# Nanobody substitutions against ribosomal protein bS20

The target is small ribosomal subunit protein bS20 from Chloroflexota.

Target sequence: MPNTKKNPSALKVERRDARKAIYRGIVRSSTRTEIKKVRSLIAAGKLTEAEEALRPALSALDKAAEKGVIHKNNAARRKSRLVAALSKAKELS

Starting nanobody, numbered sequentially along its chain: QVQLQESGGGLVQAGGSLRLSCAASGSISSNAFFTWYRQAPGKQREWVATMLSEDNKYYASSVEGRFTLSRDNAKNTVYLQMNSLKPEDTAVYYCNLDQRGRSYWGQGTQVTVSS

Backbone model:
Amino acid sequence: MPNTKKNPSALKVERRDARKAIYRGIVRSSTRTEIKKVRSLIAAGKLTEAEEALRPALSALDKAAEKGVIHKNNAARRKSRLVAALSKAKELS
Amino acid sequence: QVQLQESGGGLVQAGGSLRLSCAASGSISSNAFFTWYRQAPGKQREWVATMLSEDNKYYASSVEGRFTLSRDNAKNTVYLQMNSLKPEDTAVYYCNLDQRGRSYWGQGTQVTVSS
Repeated sequence: MPNTKKNPSALKVERRDARKAIYRGIVRSSTRTEIKKVRSLIAAGKLTEAEEALRPALSALDKAAEKGVIHKNNAARRKSRLVAALSKAKELS
Repeated sequence: QVQLQESGGGLVQAGGSLRLSCAASGSISSNAFFTWYRQAPGKQREWVATMLSEDNKYYASSVEGRFTLSRDNAKNTVYLQMNSLKPEDTAVYYCNLDQRGRSYWGQGTQVTVSS
């Protein structure tokens, strides 16, 4: 069976899919980094800095959901947990 | 400089409703965080609800479904609608505002829920 014909449309789709996979990995990694930044600042007791880091982290989650990189329900849950963590840390302030 | 004034507390029967107000004066950022806390006698202060915007409202599990945040931007006021009140909701309720790296607190308003 000949396997020599790889039409131009199939090659275009393969290259597009590869770029999408790299993009999705970058979005997941940067989103995780933003979340960890907020959580580490909370753990260090740096609540003012954690508050400043919160909105970028929430925006990263919203953008990841908008691009279909994570499910919207997953994004909503992570946002809720992150806001709760900061708000509870301020109970003692 | 920002000043916060809570109001709307009072005595109510279990199952009843109250609406708390937190009126803010001074310069209020569009990125301001409004948070409600409550403290019962002899207990640690407890997070109740946080409002980042009209589309970003978050609630403690003990009040979710019963308490609702809203705001009136023209009056720089955030509201906490408290429905289906229980005796365990009895506390002093404090409004907190975070903006520009500063945290501001009101003096609190008493909510008492009788059985």

Every structure and binding outcome described here is computed rather than measured.

## 1. What does F33L + L52F + G101D do to the starting design?

Computed binding goes down sharply, so the starting design remains the current lead. In it, Phe33 in CDR1 rests against target Glu51, Leu54 and Arg55. Leu52 in CDR2 makes a backbone hydrogen bond to that arginine, and Gly101 in CDR3 grazes target Thr48. The variant cannot be placed reliably, leaving its contacts unknown.

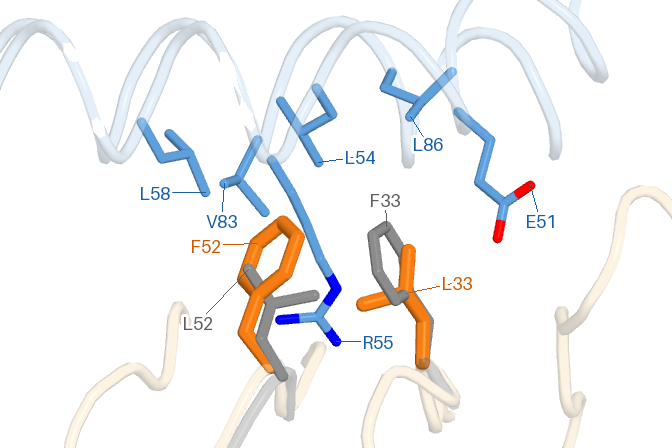
L52F + F33L on the lead's pose, with old side chains gray, new ones orange and target residues, including Leu54 and Arg55, blue. In every panel, a dashed line is a polar contact in that particular model; the text goes by what most predictions agree on, which may be fewer bonds.

## 2. How does F33Q + N96R + D98N fare?

It brings a large drop in computed binding. The lead's CDR3 holds target Lys90 through a hydrogen bond from Asn96 and a salt bridge from Asp98. No dependable complex emerges, but removing a negative charge and adding a positive one plausibly suits that lysine poorly.

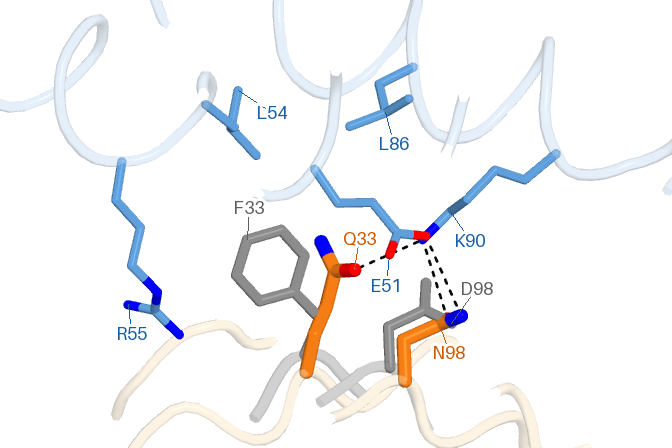
F33Q + D98N beside target Glu51, Leu54 and Lys90.

## 3. What follows from F33Y + L52I + D98E?

Computed binding falls steeply. Of Phe33's target partners, Tyr33 keeps only Leu54, while Ile52 retains the backbone bond and adds target Leu58. Binder Glu98 still pairs with target Lys90 but lies near target Glu51. Lost packing or charge repulsion might contribute, though neither is isolated.

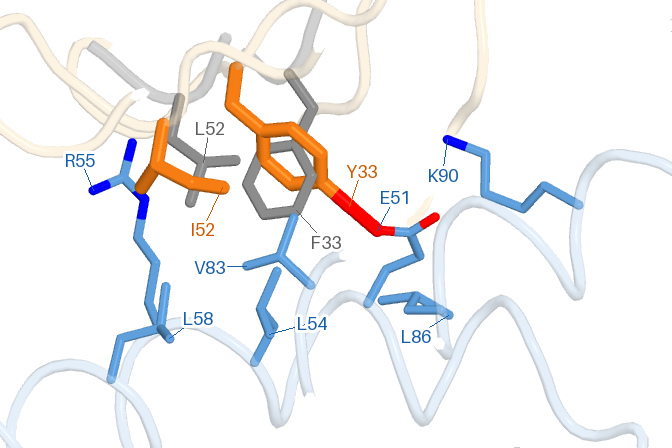
F33Y + L52I near target Leu54, Arg55 and Leu58.

## 4. What happens with L52Y + Y58I + N96Y?

Computed binding ends up far below the lead's. The lead's Tyr58, in CDR2, lies against target Lys79, Ser80 and Val83. Isoleucine may cover this helical surface less well than a flat ring, but the variant's placement is too uncertain to tell.

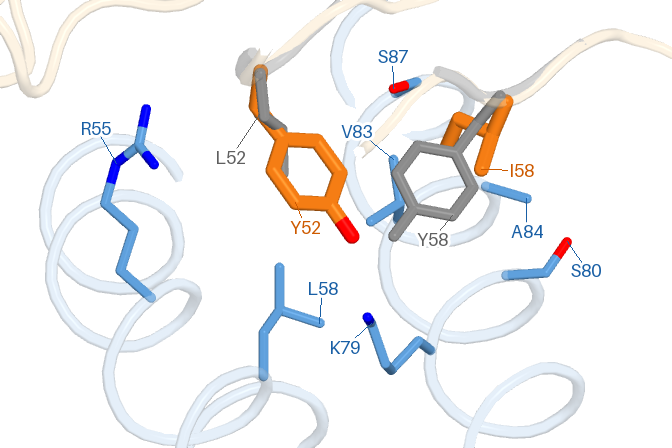
L52Y + Y58I on the lead's pose, near target Arg55, Lys79 and Val83.

## 5. Where does N31L + F33Y + Y58L take computed binding?

It goes down a long way. The lead's Asn31, in CDR1, touches target Arg55 and hydrogen-bonds to it through the backbone. Leucine could in principle keep such a bond, but no trustworthy pose shows whether it does.

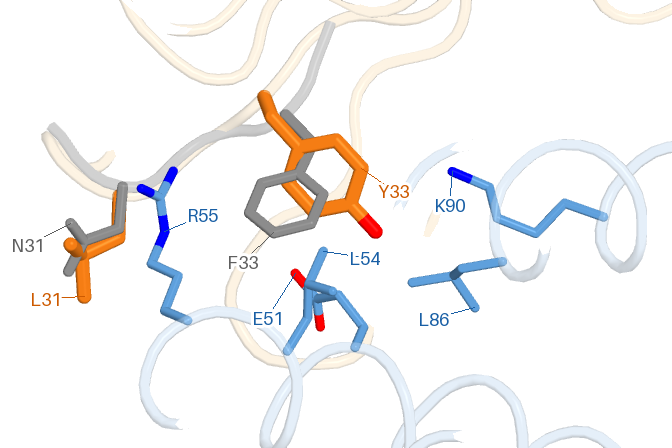
F33Y + N31L on the lead's pose, near target Glu51 and Arg55.

## 6. How does N56W + Y58V + D98E compare?

The loss in computed binding is large. Asn56, in the lead's CDR2, only brushes target Lys79. The variant adds bulk there, removes the ring at 58 and lengthens the acid at 98. Its position is unresolved, so contacts cannot explain the result.

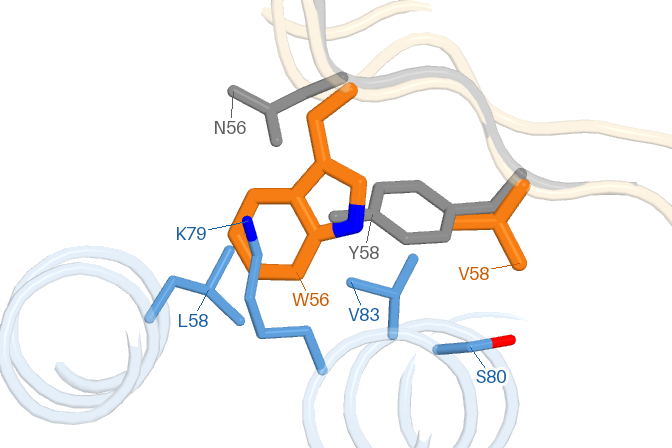
N56W + Y58V on the lead's pose, near target Lys79 and Val83.

## 7. What comes of N31D + F33D + Y58F?

Computed binding drops heavily. Acids at binder positions 31 and 33 might complement target Arg55, but the lead's Phe33 also meets the target's acidic Glu51 and nonpolar Leu54, both awkward neighbors for aspartate. Without a credible pose, this remains an inference.

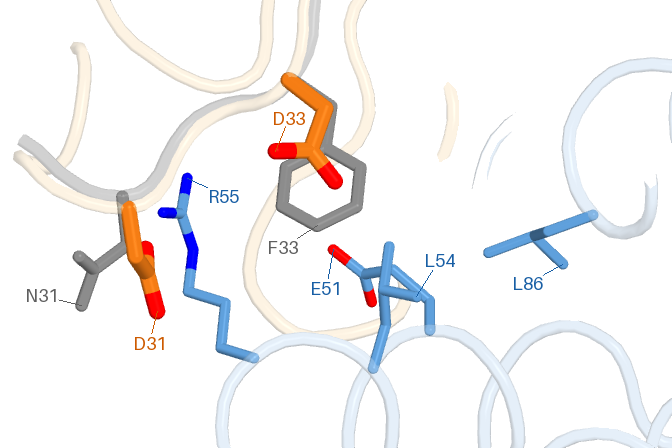
F33D + N31D on the lead's pose, near target Glu51, Leu54 and Arg55.

## 8. What is the effect of T50S + L52P + N56D?

These CDR2 substitutions send computed binding far down. Ser50 keeps Thr50's hydrogen bond to target Ser87 but, lacking its methyl group, loses target Val83. Pro52 keeps the backbone bond and reaches target Leu58 and Val83. Asp56 gains a salt bridge to target Lys79 while approaching the target's like-charged Asp62, so the added contacts may carry costs.

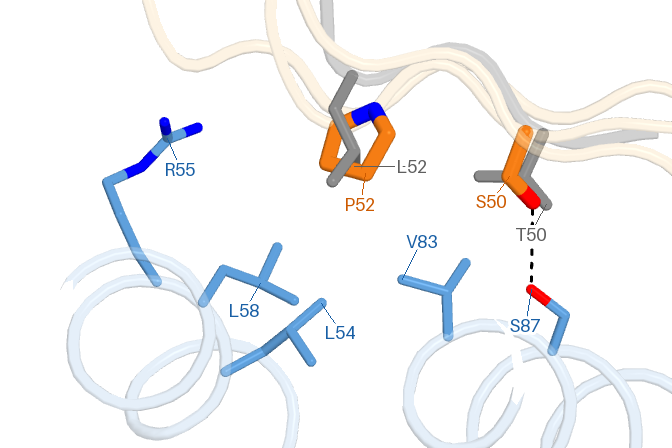
L52P + T50S beside target Leu58, Val83 and Ser87.

## 9. How does computed binding respond to N31E + N56A + Q99N?

It goes down severely. Of these positions, only 31 engages the target firmly in the lead, at target Arg55; Gln99 in CDR3 has no lasting partner. The variant has no well-defined pose, and the cause is unclear.

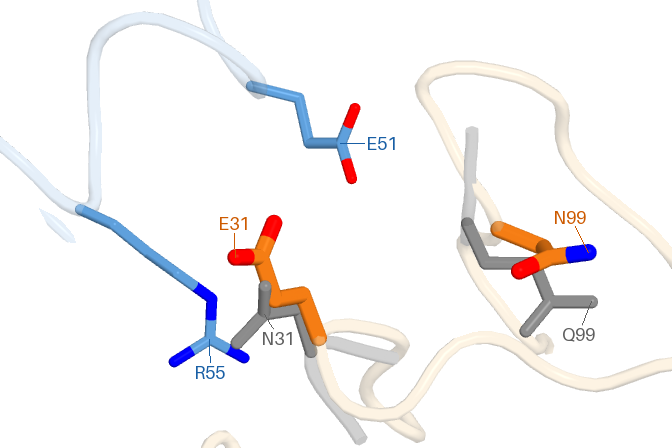
N31E + Q99N on the lead's pose, near target Glu51 and Arg55.

## 10. What about N31S + F33T + T50I?

Computed binding is much lower. Isoleucine lacks the hydroxyl that lets the lead's Thr50 bond to target Ser87. That is one possible cost, although CDR1 changes too and the complex cannot be modelled with confidence.

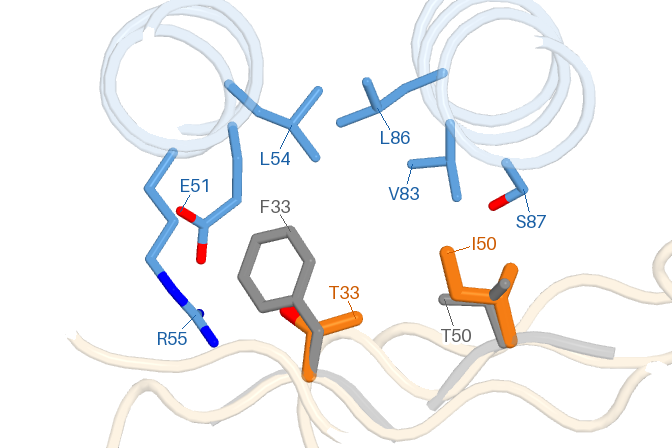
F33T + T50I on the lead's pose, near target Leu54, Val83 and Ser87.

## 11. What does F33W + T50I + Y58F change?

Computed binding goes down by a wide margin. Trp33 trades target Arg55 for Leu86, Phe58 keeps tyrosine's partners, and Ile50 still touches target Val83 but loses the bond to Ser87.

The nanobody also shifts: in its framework, Tyr37 loses its bond to the target's Ser87 backbone and its contact with Lys90, and Gln44 leaves target Leu92. Added bulk may be moving the binder off contacts elsewhere.

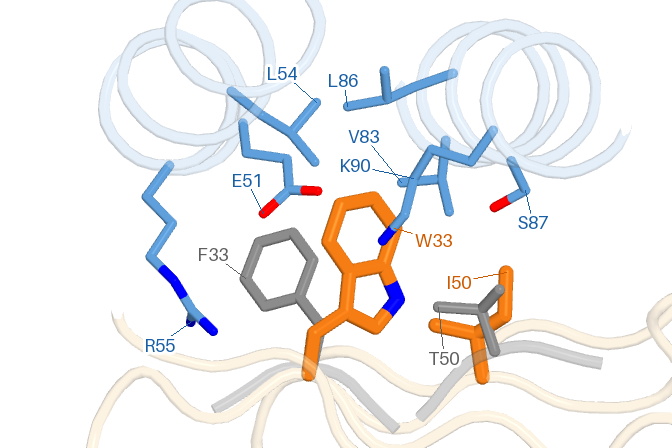
F33W + T50I beside target Val83, Leu86 and Ser87.

## 12. How does N31G + Y58H + N96Y perform?

A steep fall in computed binding results. The binder gets a smaller, more polar ring at 58, and a bulky one replaces the amide that bonds to target Lys90. Either could matter, as could glycine's flexibility, but the new contacts are undetermined.

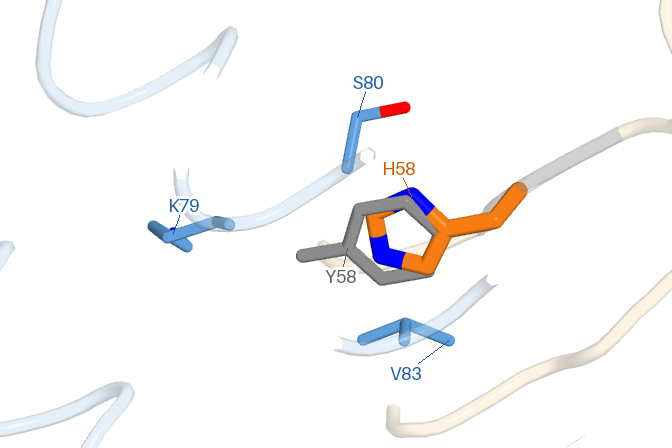
Y58H on the lead's pose, near target Lys79, Ser80 and Val83.

## 13. What results from Y58N + Q99N + G101Y?

Computed binding sinks far below the lead's. Among the replaced residues, only Tyr58 has substantial target contact, making the loss of its ring a reasonable suspect. No reliable structure confirms this.

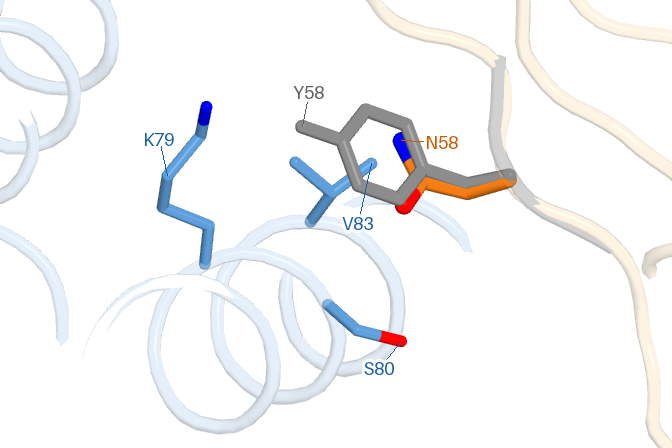
Y58N on the lead's pose, near target Lys79, Ser80 and Val83.

## 14. Which way does F33Y + L52F + N96D move computed binding?

It moves sharply down. Binder Asp96 could in principle attract target Lys90, but it arrives with larger side chains at 33 and 52. The prediction settles on no clear arrangement, leaving the loss unexplained.

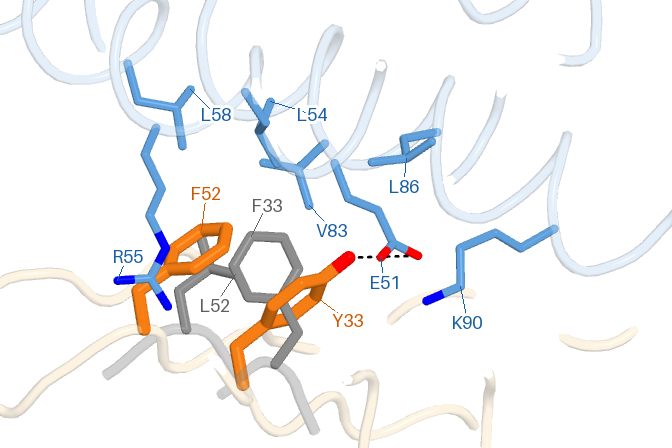
F33Y + L52F near target Leu54, Arg55 and Leu58.

## 15. What happens with T35V + L52V + N56G?

Computed binding goes up, and this variant becomes the current lead. Val52 nestles against target Val83, though Leu52's backbone bond to target Arg55 is not seen. Val35 in CDR1 only skims target Lys90, as threonine did, and Gly56 gives up a faint touch on target Lys79. Compact valine may fit the nonpolar surface around Val83 well, but the substitutions share the credit.

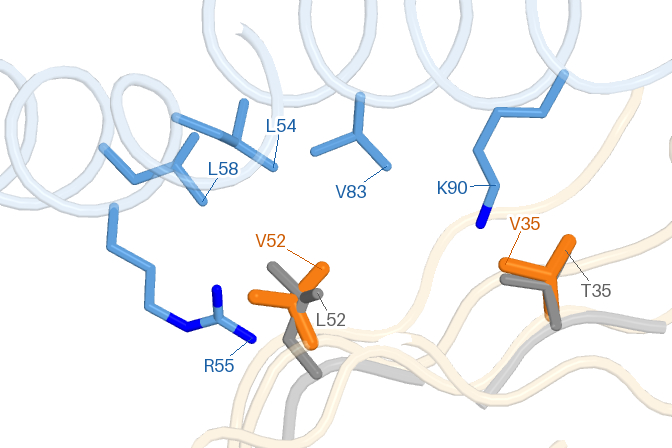
L52V + T35V beside target Arg55, Val83 and Lys90.

## 16. How does V52F + Y58T + G101H fare on the new lead?

Computed binding goes down greatly, and the lead is unchanged. Its Val52 and Tyr58 both touch target Val83, so enlarging one and shrinking the other may spoil a shared fit. The variant's own contacts are too uncertain to read.

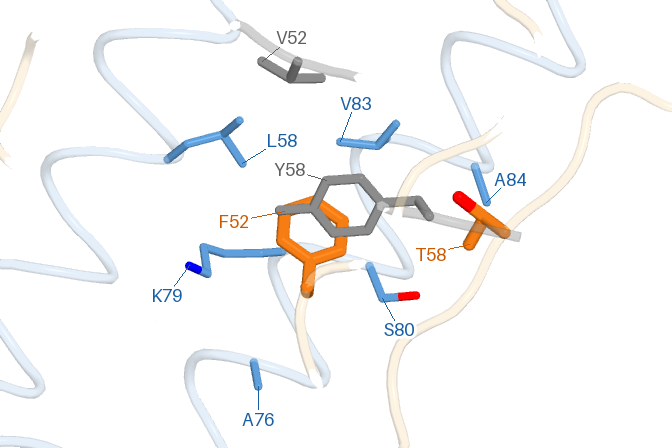
Y58T + V52F near target Leu58, Lys79 and Val83.

## 17. What does V52I + Y58T + D98Q do?

It cuts computed binding deeply and is not kept. Both binder positions 52 and 58 change beside target Val83, and neutral Gln98 cannot reproduce the salt bridge to target Lys90. These are plausible costs only, since no firm pose emerges.

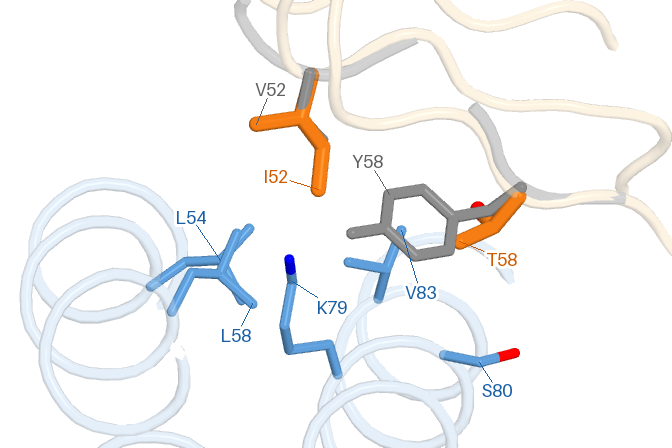
Y58T + V52I on the lead's pose, near target Leu58, Lys79 and Val83.

## 18. What follows from A32V + F33V + G101H?

Computed binding rises, making this variant the current lead. In the preceding lead, Phe33 meets target Glu51, Leu54 and Leu86; Val33 keeps only Glu51. Val32 in CDR1, like alanine, hardly reaches target Arg55. His101 rests against target Glu49, where glycine merely grazed Thr48, and binder Val52 gains target Leu58. The new contacts may offset the lost ring, but no substitution is tested alone.

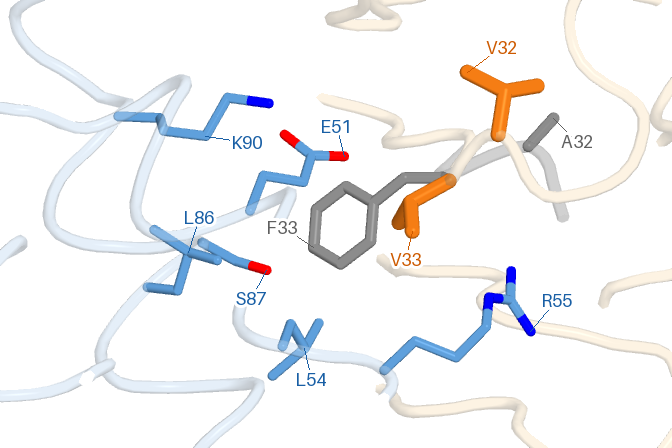
F33V + A32V beside target Glu51, Leu54 and Arg55.

## The final design

Variant 18 is the best overall, carrying A32V + F33V + T35V + L52V + N56G + G101H. Its computed binding is above the starting design's, and its interface is confidently predicted.

Final sequence: QVQLQESGGGLVQAGGSLRLSCAASGSISSNVVFVWYRQAPGKQREWVATMVSEDGKYYASSVEGRFTLSRDNAKNTVYLQMNSLKPEDTAVYYCNLDQRHRSYWGQGTQVTVSS

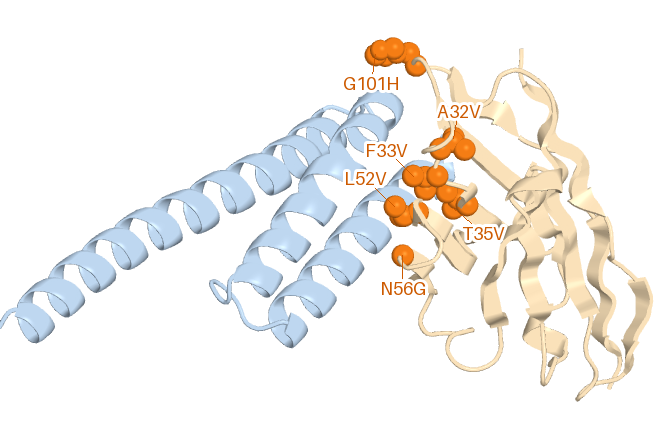
The final complex, with the target pale blue, the binder pale orange and side chains that differ from the start as orange spheres.

## What does this target want from a binder?

The predictions favor a nanobody that meets the target's helices with its framework as well as its loops. Binder Tyr37, Gln44, Arg45 and Trp47 engage the target between Ala84 and Ser93, through packing and hydrogen bonds involving the backbone. These positions are never varied, so alternatives are untested.

In CDR2, the favored combination is Thr50, with a hydroxyl for target Ser87 and a methyl for Val83; compact Val52 against target Leu58; glycine at 56; and aromatic Tyr58 across target Lys79, Ser80 and Val83. The backbones of binder Asn31 and Val52 bond to target Arg55. In CDR3, polar Asn96 and acidic Asp98 hold target Lys90, even with the target's Glu51 near Asp98, while His101 reaches target Glu49. Binder position 33 needs no ring in this setting, as valine serves.

The predictions disfavor every tested combination that replaces binder Asn31, Thr50, Tyr58, Asn96 or Asp98, or puts an aromatic residue, isoleucine or proline at 52. Because substitutions always come in groups, these are cautions about combinations rather than verdicts on single residues.